# Fitting an antibody to a SirA family protein

How can a binder cover an oily patch while satisfying the charges beside it? This site on a SirA family protein from Alphaproteobacteria mixes nonpolar side chains, which favor burial, with lysines, an arginine and aspartates, which are costly to strip of water without a partner.

Target sequence: MAPDEEQFLDATSLKCPLPVLKAKKTLKMMQEGKTLRVISTDPGSVRDFTHFCETTGNKLIEAVEGDGIFTFRICKGVGV

Starting antibody Fv: VH: QVQLVESGAEVKKPGSSVKVSCKASGGDFEDFVLSWVRQAPGQGPEWMGGILVFFNLPKYAPKFQGRVTITADDFAGTVYMELSSLRSEDTAMYYCAKGLEGGSPYALDVWGKGTTVTVSS VL: QSVLTQPPSVSAAPGQKVTISCSGSSSNIGRDDVSWYQQLPGTAPKLLIYDNNKRPSGIPDRFSGSKSGTSATLGITGLQTGDEADYYCGTADSSLSENVVFGGGTKLTVL

HC and LC mark the antibody's heavy and light chains, and numbering is sequential along each chain. All structures and outcomes come from computation, with none measured by experiment. Each round mutates the parent sequence, meaning the best design so far. The starting antibody cannot be placed reliably on the target.

## Round 1: HC F55I and P58T

This variant behaves as a greatly improved binder in the prediction. A defined complex emerges, with HC I55 in CDR-H2 resting against target H51, F52 and T55 and making a backbone hydrogen bond to H51. HC T58 makes another to target R47. Compact isoleucine may fit this helical surface better than phenylalanine, though neither mutation is isolated. Both carry forward.

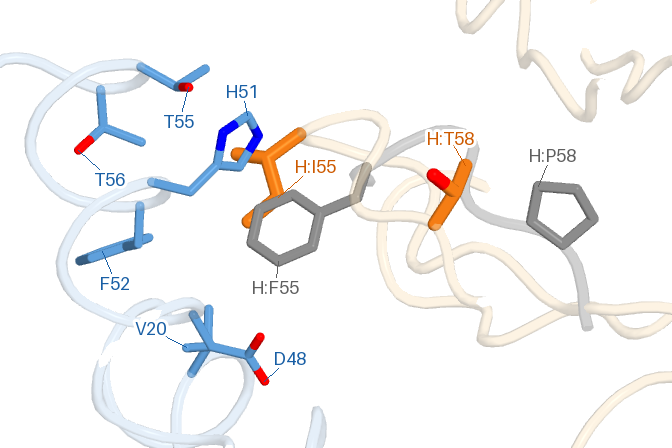
HC F55I and P58T near target H51, F52 and T55, with old side chains gray, new ones orange and target residues blue. Dashes in these pictures mark polar contacts in a single prediction; the text follows the consensus of the predictions, so the two can differ.

## Round 2: HC T58P and LC E98D

With these mutations in place, predicted binding is weaker than for the parent sequence. HC P58 keeps the backbone bond to target R47, and LC D98, like the glutamate before it, holds a negative charge near target D42. HC Y106 even gains contact with target K15. The contacts do not explain the decline, and the pair is dropped.

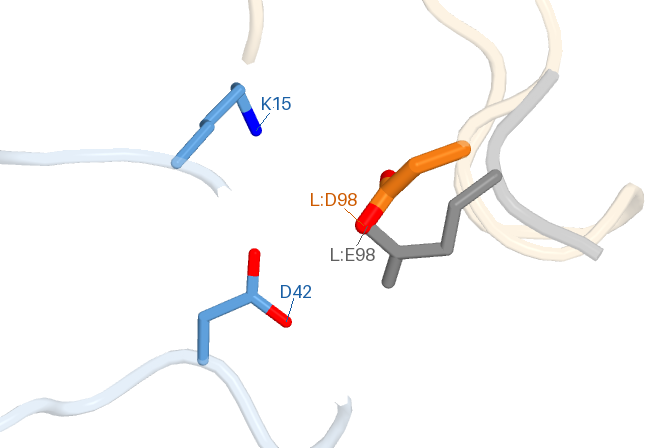
LC E98D near target K15 and D42.

## Round 3: HC V33I, I55F, L100T and G103P

For this combination, modelled binding is lower. HC F55 reaches target V20 but gives up target T55 and the bond to H51, while HC F54 and L57 also lose contacts. That disturbance may outweigh the gains: HC I33 reaches target L18, and HC P103 bonds to the backbone of target K15. HC position 100 has no lasting contact either way. The parent sequence stays.

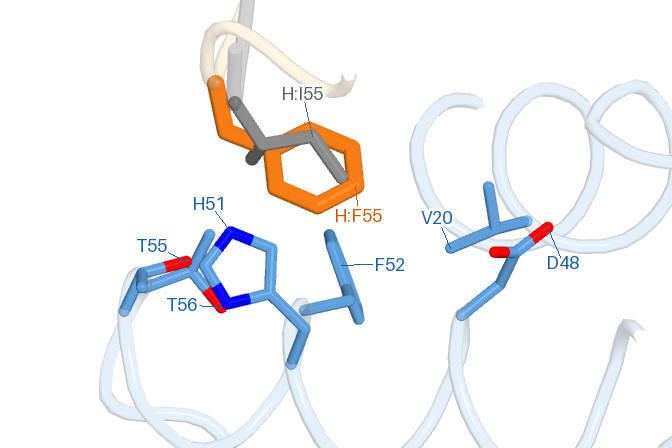
HC I55F near target V20, H51 and F52.

## Round 4: HC V33I

For HC V33I alone, we'd expect binding on par with the parent sequence's. Both side chains lie against target P17, so the extra carbon finds no new partner. The salt bridge from HC D31 to target K25 disappears without evident cost. Valine stays.

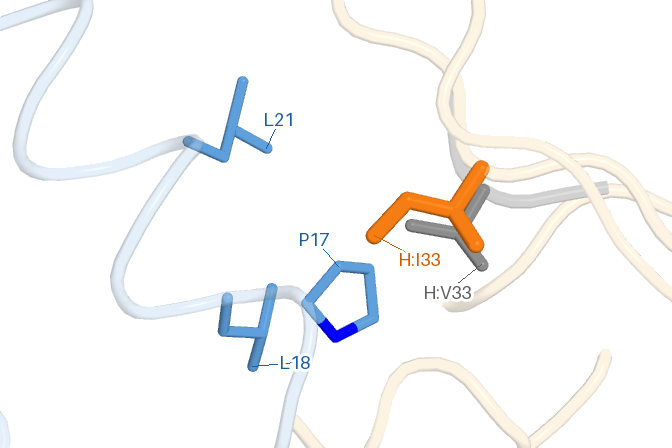
HC V33I near target P17, L18 and L21.

## Round 5: LC A92R

LC A92R likely favors complex formation. Alanine makes no lasting contact, whereas arginine reaches from CDR-L3 to form a salt bridge with target D42. HC P105 also settles against target K15. These gains appear to outweigh placing arginine near that same positive lysine, and the mutation joins the parent sequence.

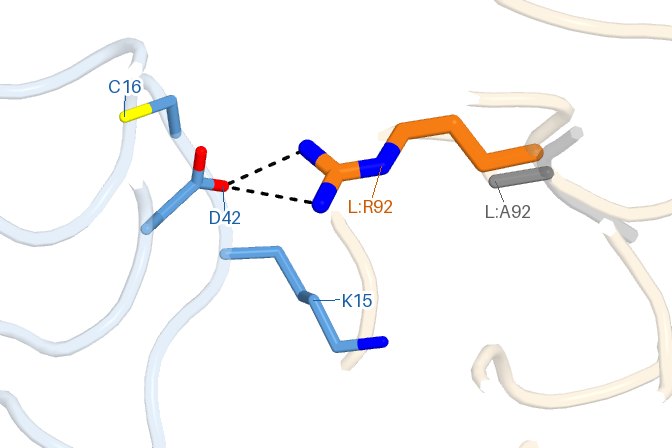
LC A92R near target K15, C16 and D42.

## Round 6: HC N56S and LC D33E

This pair neither helps nor hurts computed binding. HC S56 only grazes target H51, as asparagine does. The longer LC E33 turns a marginal contact with target K15 into a salt bridge, perhaps adding little because LC D32 already pairs with that lysine. Neither is kept.

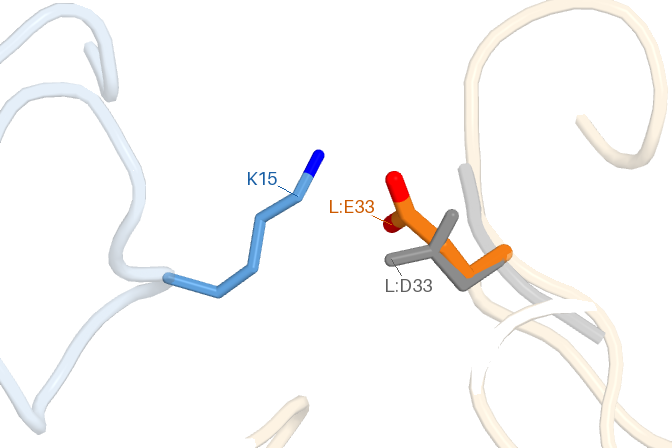
LC D33E near target K15.

## Round 7: HC F54L, N56K and L57R, with LC D32W

This variant is predicted to be a severely compromised binder. No reliable complex remains to inspect. In the parent sequence, HC F54 covers target V20, L21, K24 and F52, HC L57 lies against target D48 and H51, and HC N56 skims H51. Shrinking the aromatic residue, adding two positive charges and removing LC D32's salt bridge to target K15 could each contribute. All are discarded.

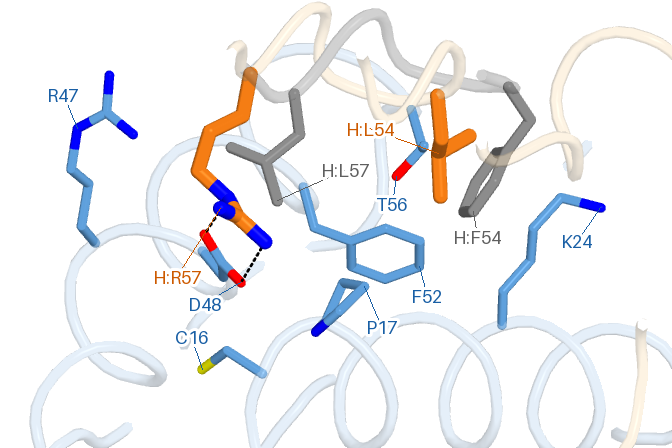
HC F54L and L57R with target K24, R47, D48 and F52.

## Round 8: HC V33I

With HC V33I in place, now alongside LC R92, predicted binding is about the same as for the parent sequence. Isoleucine again simply preserves valine's contact with target P17, and it is not retained.

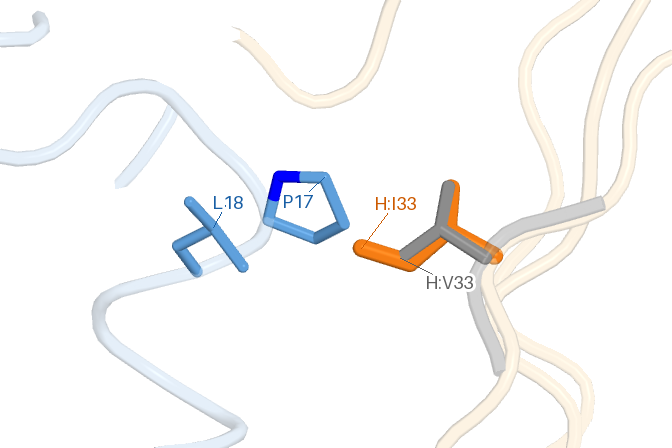
HC V33I near target P17 and L18.

## Round 9: HC D31L, I55V, N56G and L57M

For this set, computed binding is much lower. HC L31 still touches target L21 but cannot replace aspartate's salt bridges to target K24 and K25, and HC E30 loses its bridge too. CDR-H2 shifts: HC V55 trades target H51 and T55 for V20 and K24, HC G56 loses a faint contact, and HC M57 adds target V20. Lost charge pairing and a displaced loop are both plausible causes. The parent sequence stands.

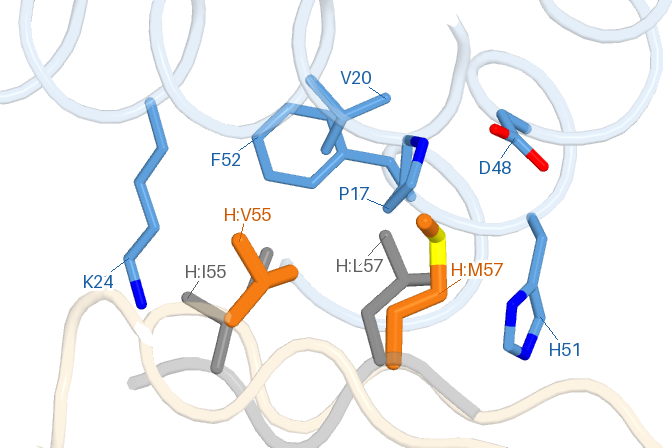
HC I55V and L57M near target V20, K24, H51 and F52, with the old binder laid onto the new pose.

## Round 10: HC T58S and Y106T, with LC R31N and D33N

For this variant, we'd expect far weaker binding than the parent sequence's. HC T106 loses the tyrosine's contact with target P17, and HC S58 lacks the bond to target R47. LC N33 and HC P105 disengage from target K15, while LC position 31 still brushes it. Aromatic rings pack well against proline, so losing tyrosine may matter, but its share is unknown. Nothing carries forward.

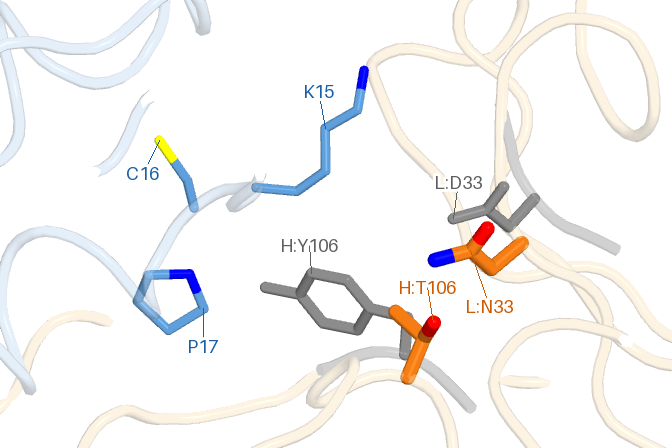
HC Y106T and LC D33N near target K15, C16 and P17.

## Round 11: HC V33I, G102S and G103P, with LC E98P

Together these mutations likely favor complex formation. HC P103 replaces glycine's glancing contact with a backbone-to-backbone hydrogen bond to target K15. HC I33 extends to target L18, HC S102 skims target L14 and L18, and LC position 98 remains disengaged. HC E101 now meets target L21 and pairs with K25, although HC F54 leaves target V20 and L21.

Replacing flexible glycines may steady CDR-H3 in a useful shape, but no single mutation can take the credit. All four enter the parent sequence.

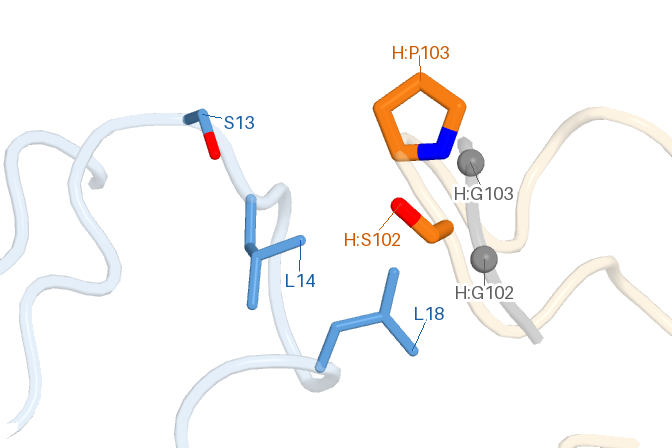
HC G103P and G102S near target S13, L14 and L18.

## Round 12: HC L100V, E101K and S104P, with LC R92H

This combination badly hurts modelled binding. Charge reversal at HC 101 removes the salt bridge to target K25, and LC H92 loses the one to target D42. HC V100 and P104 disengage from target L18 and K15 respectively, and the backbone bonds of HC T58 and P103 vanish. New packing by HC P103 apparently cannot repay these polar losses, so the set is rejected.

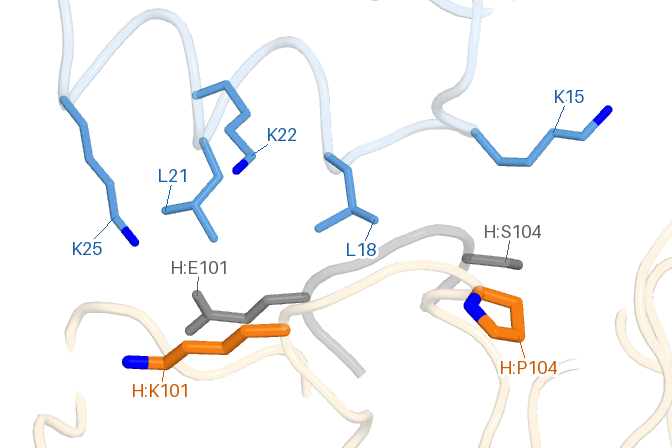
HC E101K and S104P near target K15, L18, L21 and K25.

## Round 13: HC L52Q and I55M

This variant behaves as a much poorer binder in the prediction. HC Q52 keeps target P17 and adds L21, but brings a polar amide to nonpolar neighbors. HC M55 keeps the bond to target H51 while exchanging F52 and T55 for V20. HC D31, L57 and T58 also lose contacts. Mismatches in polarity and shape may both be involved. Neither mutation stays.

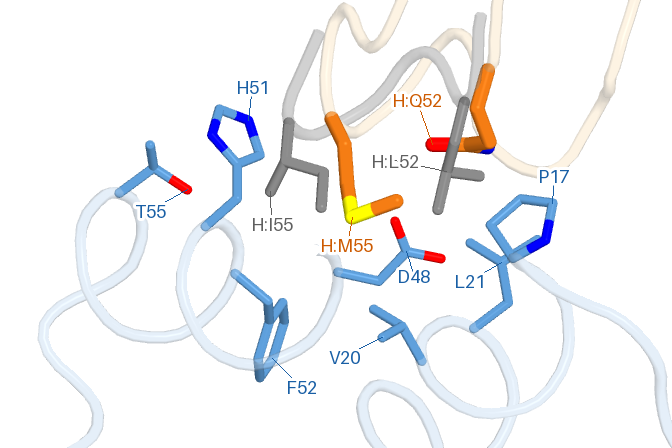
HC I55M and L52Q near target P17, V20, L21 and H51.

## Round 14: HC T58E and S102Y

With this pair in place, expected binding roughly matches that of the parent sequence. HC Y102 packs against target L14, which serine only skims, while HC E58 loses the bond to target R47. The effects may cancel, or both may be small. The parent sequence is unchanged.

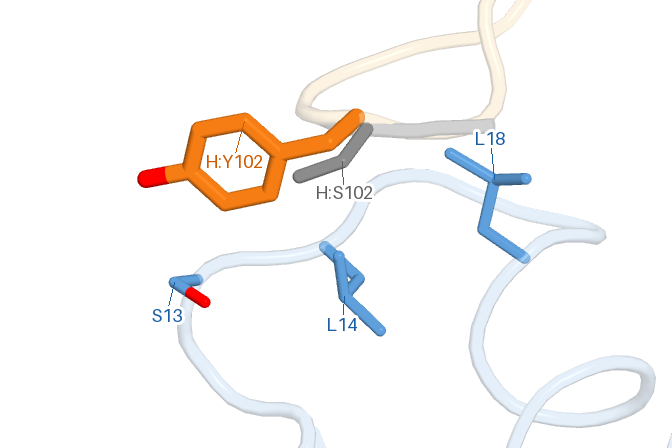
HC S102Y near target S13, L14 and L18.

## Round 15: HC I33L and LC R31Q

For these mutations, predicted binding is lower. HC L33 still covers target P17 and L18, and LC Q31 remains at the fringe of target K15. HC T58 loses its bond to target R47, but round 14 tolerates that loss, so the contacts offer no firm explanation. Both are dropped.

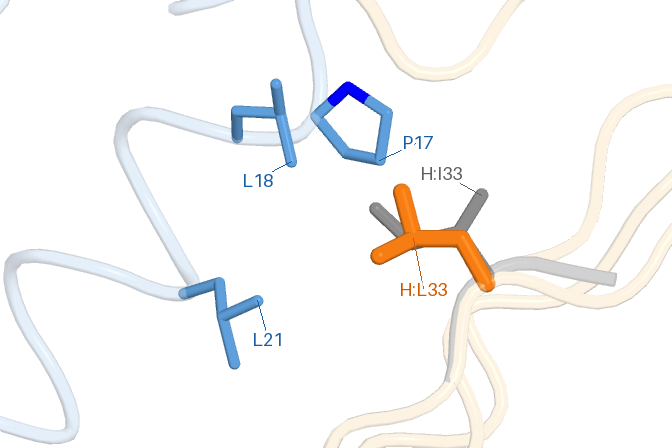
HC I33L near target P17, L18 and L21.

## Round 16: HC I33D, L57S and P103G, with LC D32E

For this variant, we'd expect much weaker binding than the parent sequence's. HC D33 puts a charge against target P17 and loses L18. HC S57 swaps packing on target D48 and H51 for a hydrogen bond to R47. HC G103 loses the backbone bond to target K15, and HC E101 releases target L21 and K25. LC E32 preserves its salt bridge, suggesting that the damage lies mainly in the HC. None is adopted.

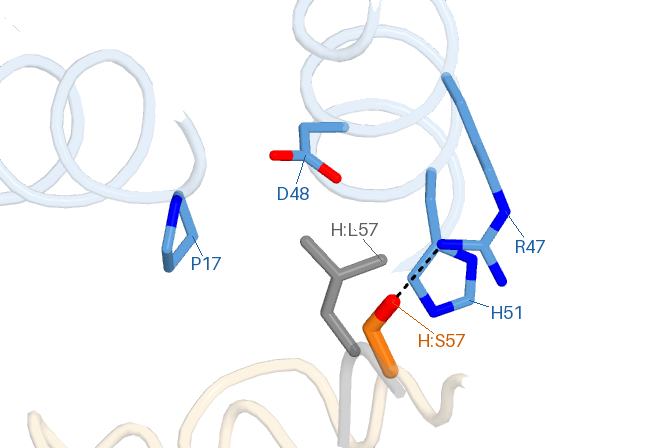
HC L57S near target R47, D48 and H51.

## The resulting design

The best design comes from round 11 and is predicted to bind far better than the start. It carries HC V33I, F55I, P58T, G102S and G103P, with LC A92R and E98P.

Final sequence: VH: QVQLVESGAEVKKPGSSVKVSCKASGGDFEDFILSWVRQAPGQGPEWMGGILVFINLTKYAPKFQGRVTITADDFAGTVYMELSSLRSEDTAMYYCAKGLESPSPYALDVWGKGTTVTVSS VL: QSVLTQPPSVSAAPGQKVTISCSGSSSNIGRDDVSWYQQLPGTAPKLLIYDNNKRPSGIPDRFSGSKSGTSATLGITGLQTGDEADYYCGTRDSSLSPNVVFGGGTKLTVL

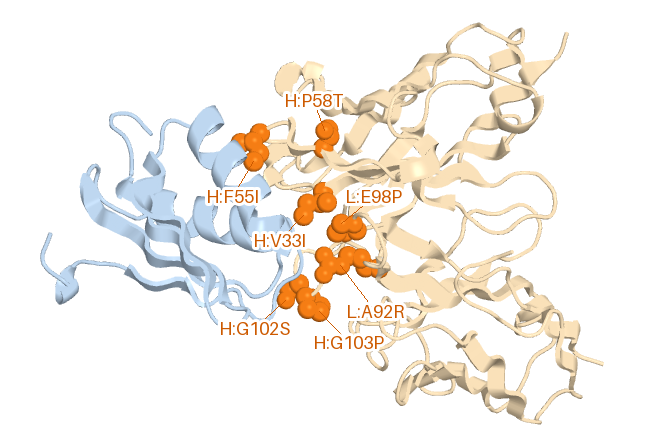
The final complex, with the target pale blue, the binder pale orange and side chains that differ from the start as orange spheres.

## What this target wants

The predictions favor a closely fitted nonpolar center. HC I55 sits on target H51, F52 and T55, flanked by aromatic HC F54 and aliphatic HC L57, while HC I33, L52 and P105 gather around target P17. Isoleucine at HC 33 is neutral alone and appears in an improvement only with other mutations.

Around this center, they favor complementary charges: acidic HC E30, D31 and E101 for target K24 and K25, LC D32 for target K15, and LC R92 for target D42. That arginine is the only gain traced to a single mutation. HC P103 and Y106 add hydrogen bonds to the target backbone at K15 and C16.

The predictions argue against polar replacements in the nonpolar center, removing the established charge pairs, or shrinking the aromatics at HC 54 and 106. Phenylalanine, valine and methionine at HC 55 also appear only in poorer designs. These cautions all come from combined mutations, so the cost of each alone remains uncertain.